Target, 2-amino-4-hydroxy-6-hydroxymethyldihydropteridine pyrophosphokinase from Fibrobacter: MDSLNRVYIALGSNLPDRSAHLKAGRDMLHRVSAGGWVESPIYETPPVGPEGQGPYFNQVVSFWYDGDPIKLLYYLKGSELILGRKDRGHWNSREVDLDLLFFGREVCEGRPTIPHSQIYNRQFVLVPLCDIAPDWVDPKTNKTVKDLLSDLLAKEEKIPFRVIEGEEP

Starting nanobody (VHH), numbered sequentially along the chain: EVQLVESGGGLVQTGGSLRLSCTASGSISIFDFMGWYRQVPGTQYELVAGIFRDGIAFYEDSVKGRFTISRDNAKNTLYLQMNSLKPEDTGMYYCAGLVEELNLNSWGQGTQVTVSS

The two are predicted to dock like this:
Amino acid sequence: MDSLNRVYIALGSNLPDRSAHLKAGRDMLHRVSAGGWVESPIYETPPVGPEGQGPYFNQVVSFWYDGDPIKLLYYLKGSELILGRKDRGHWNSREVDLDLLFFGREVCEGRPTIPHSQIYNRQFVLVPLCDIAPDWVDPKTNKTVKDLLSDLLAKEEKIPFRVIEGEEP
Amino acid sequence: EVQLVESGGGLVQTGGSLRLSCTASGSISIFDFMGWYRQVPGTQYELVAGIFRDGIAFYEDSVKGRFTISRDNAKNTLYLQMNSLKPEDTGMYYCAGLVEELNLNSWGQGTQVTVSS
Repeated sequence: MDSLNRVYIALGSNLPDRSAHLKAGRDMLHRVSAGGWVESPIYETPPVGPEGQGPYFNQVVSFWYDGDPIKLLYYLKGSELILGRKDRGHWNSREVDLDLLFFGREVCEGRPTIPHSQIYNRQFVLVPLCDIAPDWVDPKTNKTVKDLLSDLLAKEEKIPFRVIEGEEP
Repeated sequence: EVQLVESGGGLVQTGGSLRLSCTASGSISIFDFMGWYRQVPGTQYELVAGIFRDGIAFYEDSVKGRFTISRDNAKNTLYLQMNSLKPEDTGMYYCAGLVEELNLNSWGQGTQVTVSS
């Protein structure tokens, strides 16, 4: 297995208990991790998205993965469905988002899009990503994660993140 | 609200074939991703096959080459063609779909597939 790739995954949840939902997401990711696990702090951020949903908890993790990008994408989508399963035959809210940010040095436009297209515009991704990999070089822009965050903060106001330590408030 | 109902399960001998159907109460074109999952009681769910809106499909390694997932938007139905069935394919098969932008998903009730030796 000499084809290991360093992968970066963003986790998000806006449905209480958000810390528990992030943990469930991390547990699913641990099942496919080939080692080297690193996780950021959990940040509480203002809601971004439809319906004015409550504040998100956001986290980024990284680990070695033995597989290809499309297999990982399907695993992430499958995990979101499994973790969101409550009542058969009814709509269920997605309890945790799992987004592929980087897959080694790969650049792909399509399925999956790698690097994730929203990295460059989302402080709630770049802040926790910068905590664990400030010097990681984005293969698309050839900039470090630290530089990407710096560029974004030069054009928008800093979001007032709160670090989450323990149980959901 | 779009409900999903599976059908086509049953008892079949090793080497046999089954075609599972997942019929939606509304348009399946709303789902960004749909999949077939299976579970043997007491085990975790396993994604057997998945398909994105654009038709690109994924297969778990143990079923690749034997199973085919497809979606027919005109009939609002997702299919799983299962060929060369093995006893280890036995389980409850569920259809599920994800609407990414609304943070919503739907699961069916399941259909039993039993493959005898």

The structures and binding effects described here are a prediction model's plausible guesses, and none was measured.

## Mutant 1: F58E

Binder F58, in CDR2, lay against K71 and Y74 on a target helix. Against the target, the F58E variant was predicted to perform far better than the starting design, and it became the best design so far.

E58 kept those contacts and reached target I70, while the binder's Y37 and Y59 gained hydrogen bonds to G78 and K71. An acid may suit the neighborhood of the positive K71 better than a ring does, despite the nearby negative charge of target D68.

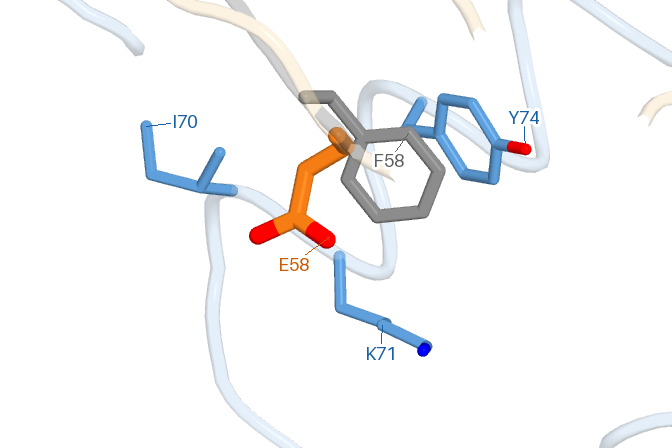
F58E beside target I70, K71 and Y74, with the old side chain in gray, the new one in orange and target residues in blue. Only one of the repeated predictions is pictured each time, with dashes for its possible hydrogen bonds; a bond that most other predictions lack is treated as absent in the text.

## Mutant 2: G97Y/N103K

In CDR3, G97 only grazed target L81, while N103 rested against target R94 and hydrogen-bonded to it. Per the model, G97Y/N103K probably lowered affinity sharply, and the pair was dropped.

The mutant could not be placed reliably on the target. Tyrosine may have crowded the space left by glycine, or lysine may have been repelled by R94, but the two effects could not be separated.

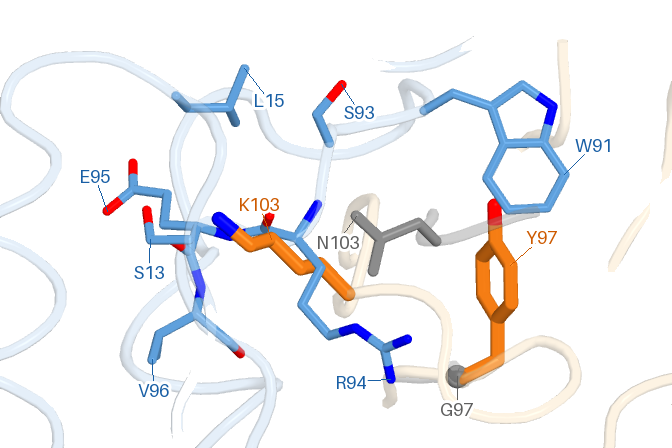
G97Y/N103K overlaid on the earlier design's pose, near target residues including W91, S93, R94 and E95.

## Mutant 3: F33L

The CDR1 residue F33 touched target Y74, K77 and L81. Carrying F33L, the binder formed a weaker predicted interaction than the best design so far, so F33 stayed.

Leucine reached only K77. The binder's L47 picked up contacts along the same helix, but its Y37 lost the hydrogen bond to G78. The broad phenyl ring probably spans this stretch of helix in a way that a smaller aliphatic side chain cannot.

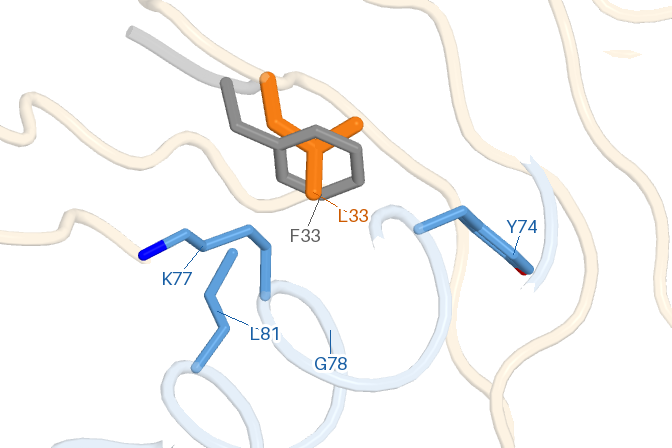
F33L with target Y74, K77, G78 and L81.

## Mutant 4: V99D

V99, in CDR3, was one of several binder residues gathered around W91 in a target loop. When V99D was made, predicted binding went down steeply, and the mutation was discarded.

The model found no dependable binding arrangement. A short, charged side chain is costly to shield from water, and aspartate probably made a poor neighbor for the tryptophan ring.

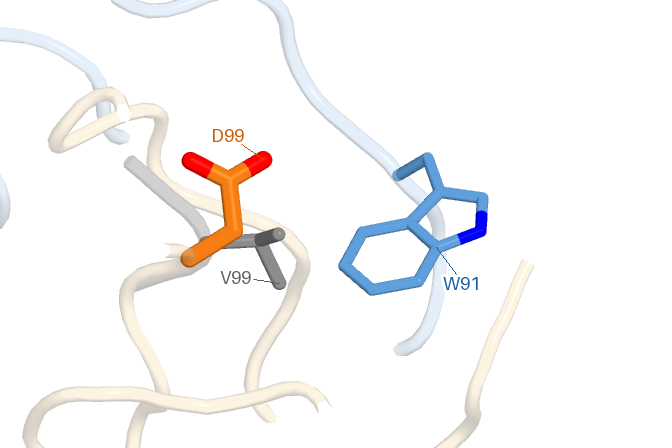
V99D superimposed on the earlier design's pose, next to target W91.

## Mutant 5: F52Y

In CDR2, F52 sat against target L73, Y74 and R111. The F52Y variant performed far worse in the prediction than the best design so far and was not kept.

Tyrosine touched the same residues, so its own contacts did not explain the drop. Elsewhere, the binder's Y37 and Y59 lost their hydrogen bonds and its L47 left Y74, although I56 gained a backbone hydrogen bond to Y74. The added hydroxyl may have nudged the binder out of its preferred fit.

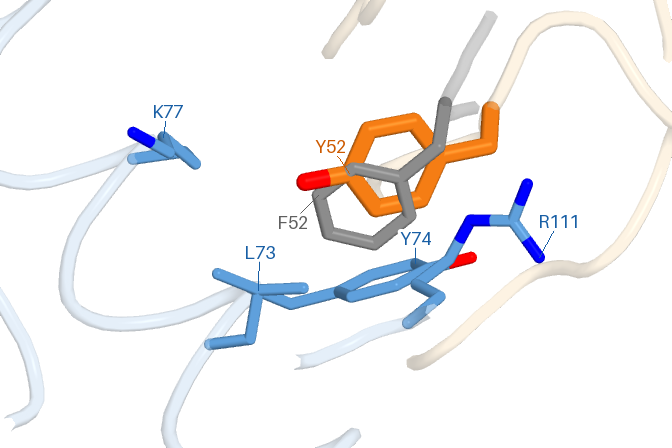
F52Y among target L73, Y74, K77 and R111.

## Mutant 6: D54E/L98F

D54 in CDR2 formed a salt bridge with target R111, and L98 in CDR3 touched target L81 and R94. According to the model, D54E/L98F probably cut affinity heavily, and neither mutation was retained.

The predicted complex was too uncertain to show new contacts. Both mutations kept the general chemistry but enlarged the side chain, so one or both sites may have little spare room.

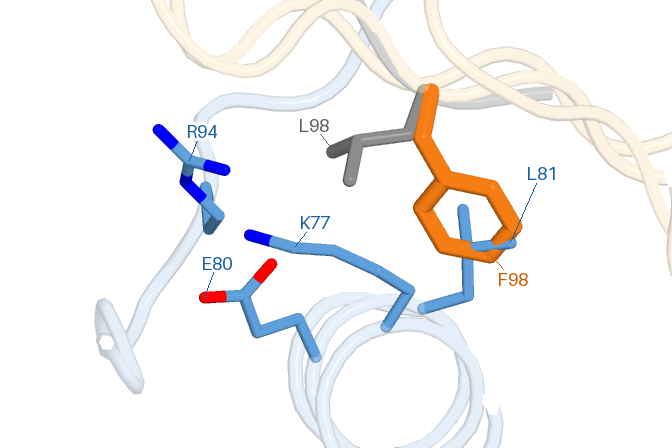
L98F mapped onto the earlier design's pose, with target K77, E80, L81 and R94.

## Mutant 7: L104A

The CDR3 residue L104 leaned on target W91. With L104A, the binder's modelled interaction was stronger, and F58E/L104A became the best design so far.

Alanine still touched W91. The binder's E1 lost some contact with the H90–W91 loop, while its F52 and I56 both reached target I70. Leucine's bulk was apparently unnecessary, and trimming it may have let the binder settle differently across the site.

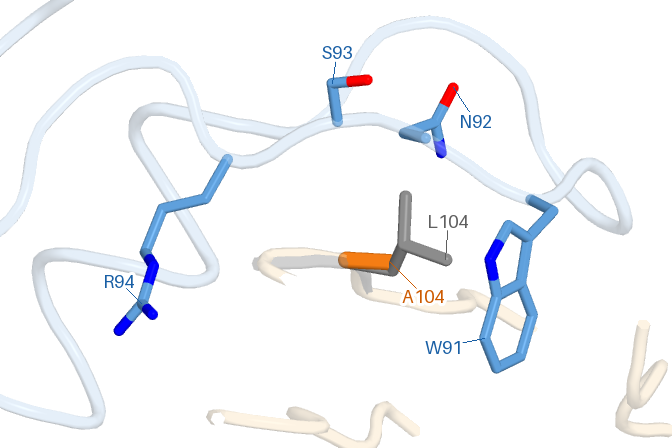
L104A alongside target W91, N92, S93 and R94.

## Mutant 8: F52L/D54S

Binder F52 now contacted target I70, L73, Y74 and R111, and D54 lay against R111 in a salt bridge. On making F52L/D54S, computed binding fell a long way, so both original residues stayed.

L52 retained only Y74, and S54 had no lasting contact with the target. The binder's I56 also left I70, though it gained a backbone hydrogen bond to Y74. Losing the ring and the charge together probably loosened CDR2's hold, with each mutation's share unknown.

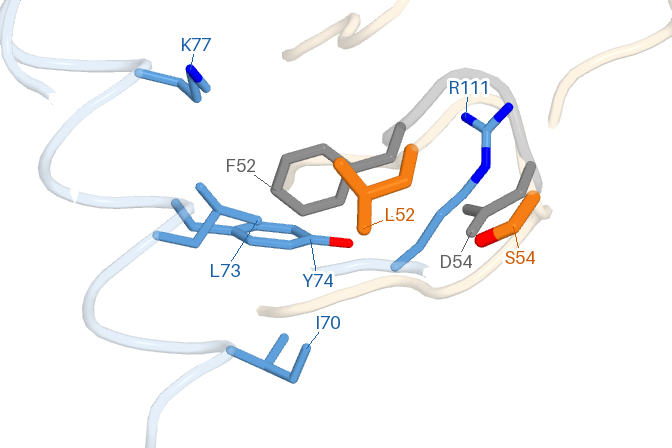
F52L/D54S with target I70, L73, Y74, K77 and R111.

## Mutant 9: F31I/G97V

F31 in CDR1 rested on target W91, and G97 in CDR3 just brushed target L81. Against the target, F31I/G97V was expected to perform worse than the best design so far, and it was set aside.

I31 made no consistent target contact, while V97 touched W91. Valine may have been a poor substitute for the lost contact between aromatic rings, or it may have strained a loop that favors glycine.

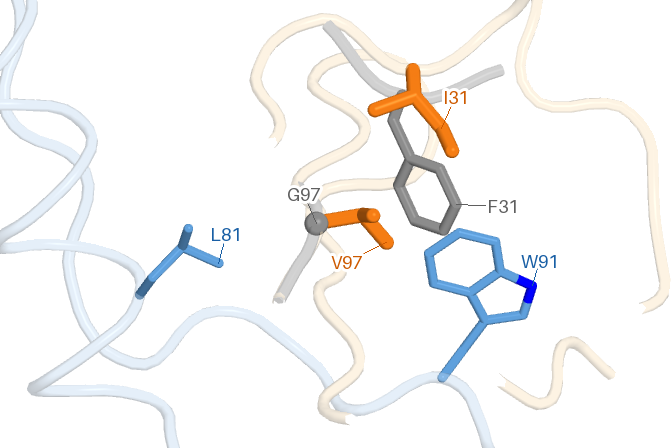
F31I/G97V near target L81 and W91.

## Mutant 10: N103R

Binder N103, in CDR3, lay along target R94 and hydrogen-bonded to it, including backbone to backbone. Per the model, N103R probably left affinity about unchanged, and the best design so far kept N103.

Arginine preserved the backbone pairing and reached further, hydrogen-bonding to target N14 and Y56 and forming a salt bridge with target D97. However, its charge sat close to that of R94, and the binder's F52 and I56 lost contact with I70. These gains and costs may have cancelled.

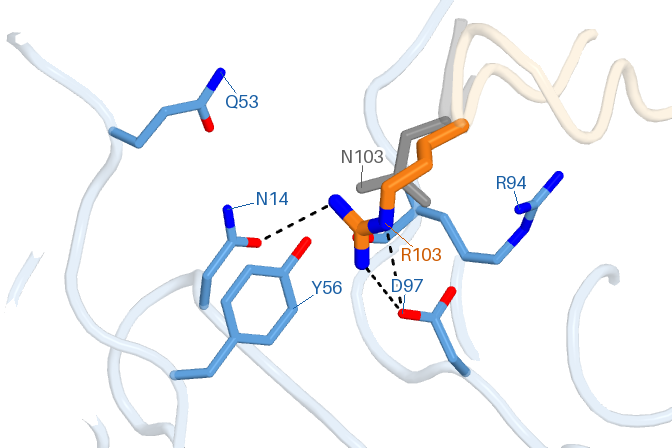
N103R with target N14, Q53, Y56, R94 and D97.

## Mutant 11: G50F/F52E

In CDR2, G50 made only glancing contact with target Y74, while F52 occupied the patch formed by I70, L73, Y74 and R111. Carrying G50F/F52E, the binder had a much weaker predicted interaction, and the mutant was abandoned.

No trustworthy complex emerged. Glutamate probably suited this largely hydrophobic patch poorly, even with R111 nearby, and a ring at position 50 may have collided with Y74. Either could account for the result.

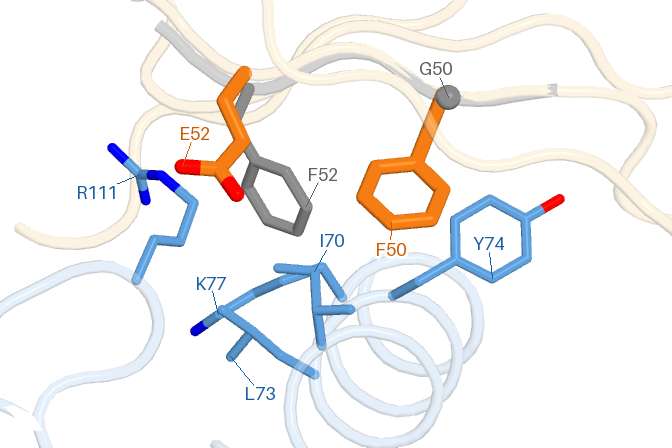
G50F/F52E placed on the earlier design's pose, with target I70, L73, Y74, K77 and R111.

## Mutant 12: G97P/E100I

Binder G97 skimmed target L81. Further along CDR3, E100 formed salt bridges with target K77 and R94, close to the like-charged E80. Once G97P/E100I was introduced, predicted binding dropped sharply, and the pair was not carried forward.

The model could not settle on a binding position. Isoleucine cannot form salt bridges, and proline restricts the backbone where glycine is flexible, so both were plausible causes.

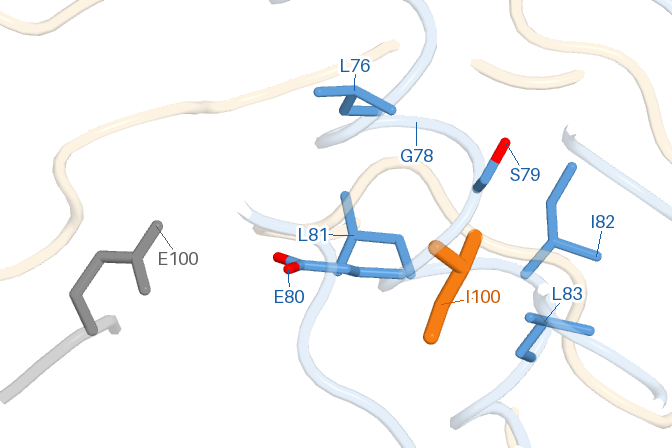
E100I overlaid on the earlier design's pose, near target residues including L76, G78, E80 and L81.

## Mutant 13: F33I/D54Y

F33 in CDR1 spanned target Y74, K77 and L81, and D54 in CDR2 paired with target R111. The F33I/D54Y variant was predicted to do worse than the best design so far and was dropped.

Like leucine before it, I33 touched only K77, again suggesting that the ring mattered. Y54 lay against R111 without a salt bridge, and the binder's F52 and I56 lost contact with that arginine. Both mutations may have contributed.

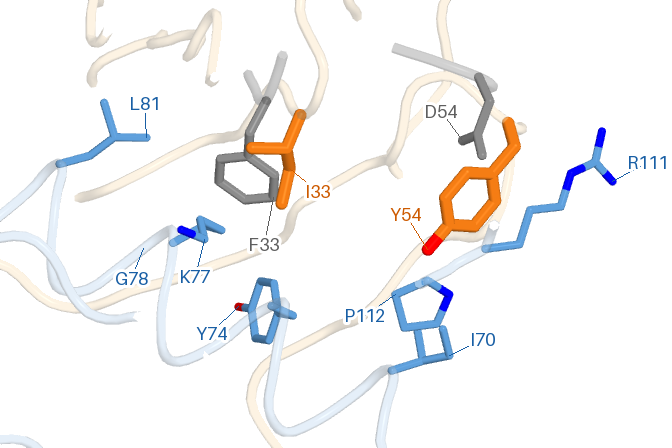
F33I/D54Y with target residues including Y74, K77, L81 and R111.

## Mutant 14: E58F/E100M

At this stage, E58 in CDR2 touched target I70 and Y74, and E100 in CDR3 bridged target K77 and R94. By the model's estimate, E58F/E100M probably reduced affinity greatly, so both glutamates stayed.

The mutant had no reliable placement from which to read contacts. It reversed the favorable F58E mutation and removed the charge at position 100, and both changes probably counted against it.

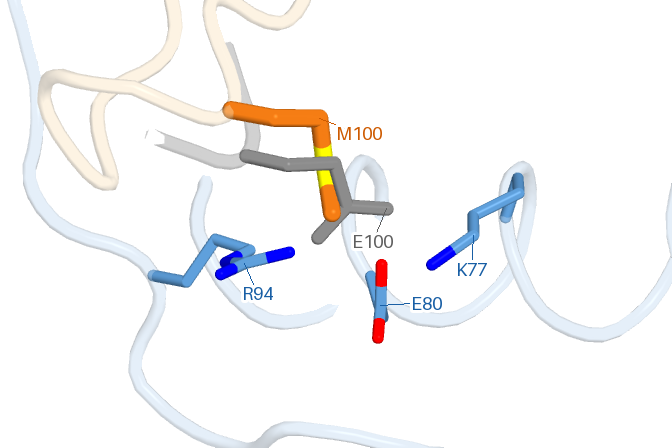
E100M beside target K77, E80 and R94.

## Mutant 15: N103R/S106L

In CDR3, N103 hydrogen-bonded to target R94, and S106 touched target W91. With N103R/S106L, the binder's computed interaction was stronger than that of the best design so far, and both mutations were carried forward.

R103 again reached target N14, Y56 and D97, while L106 covered H90 as well as W91. Since N103R alone had made little difference, the gain probably came from leucine's larger nonpolar surface against these rings. S106L was not tried alone, so it may depend on R103.

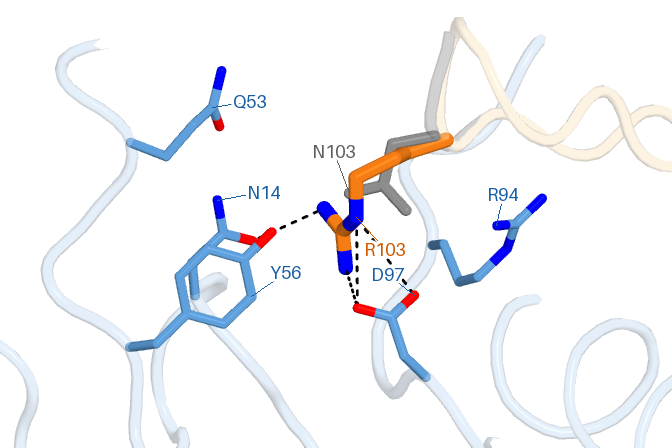
N103R among target N14, Q53, Y56, R94 and D97.

## Mutant 16: E100G

Binder E100, in CDR3, still held its salt bridges to target K77 and R94, with E80 nearby. When E100G was made, modelled binding went down, and the glutamate was retained.

Glycine hardly reached R94, and the binder also lost contacts from F31 to W91 and from F52 to I70. With position 100 changed on its own, the result suggested that attraction to K77 and R94 outweighed repulsion from E80, though added loop flexibility may also have hurt.

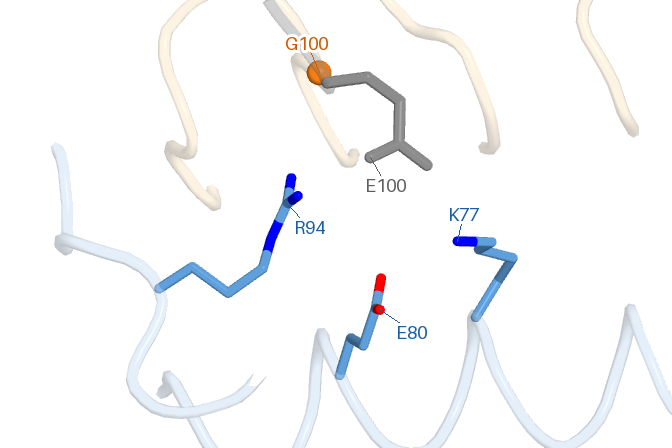
E100G with target K77, E80 and R94.

## Mutant 17: V99Q

V99 in CDR3 touched target W91 and now also hydrogen-bonded to R94 through its backbone. Against the target, V99Q was predicted to perform on par with the best design so far, which kept its valine.

Glutamine preserved both interactions. A polar side chain was therefore tolerated, suggesting that aspartate's earlier trouble came from its charge or short reach.

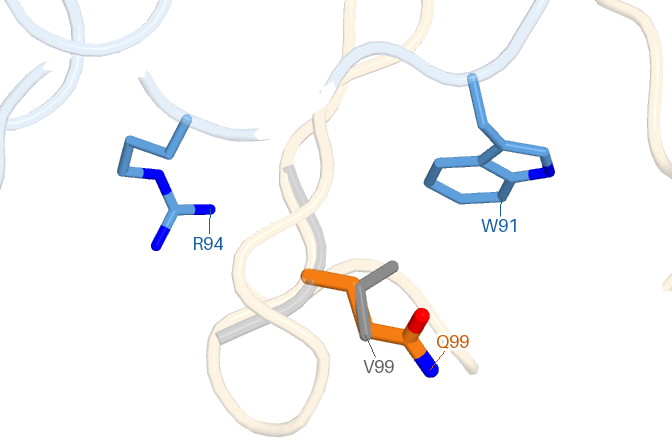
V99Q next to target W91 and R94.

## Mutant 18: Y59W

The CDR2 residue Y59 hydrogen-bonded to target K71 through its backbone. Per the model, Y59W probably did little to affinity, and it was not adopted.

Tryptophan kept that bond, and the binder's V48 gained a backbone hydrogen bond to target Y74. The swap probably mattered little because this position met the target through its main chain.

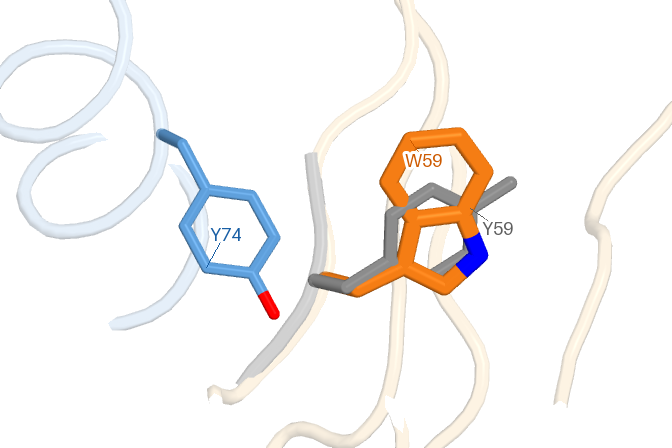
Y59W with target Y74.

## The final design

The best design overall was mutant 15, which carried F58E/N103R/L104A/S106L. It had a confidently modelled interface and was predicted to bind far better than the starting nanobody.

Final sequence: EVQLVESGGGLVQTGGSLRLSCTASGSISIFDFMGWYRQVPGTQYELVAGIFRDGIAEYEDSVKGRFTISRDNAKNTLYLQMNSLKPEDTGMYYCAGLVEELRANLWGQGTQVTVSS

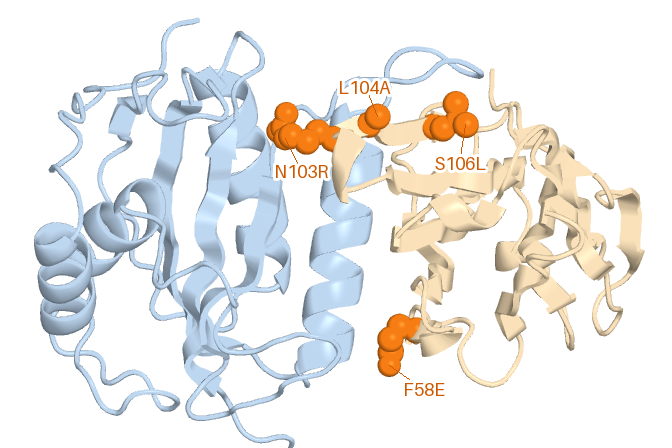
The whole final complex, with the target in pale blue, the binder in pale orange and side chains that differ from the start as orange spheres.

## What this target wants from a binder

Along the target's helical surface from I70 to I82, the predictions favored phenylalanine at binder positions 33 and 52, supported by framework Y37, Y45 and W107. They also favored acids near the target's basic residues: E58 near K71, E100 between K77 and R94 and, less certainly, D54 at R111.

At the target's H90–R94 loop, the model preferred a small side chain at binder position 104 and leucine at 106, the latter tested only with R103. Binder F31 lay against W91, and position 99 accepted valine or glutamine. Arginine at 103 and tryptophan at 59 were each about neutral alone.

The predictions argued against smaller aliphatic residues at 33, even an added hydroxyl at 52, aspartate at 99 and loss of the acid at 100. Every replacement of binder F31, G50, D54, G97 or L98 also fared worse, but these came only in pairs, so the case for keeping each is less firm.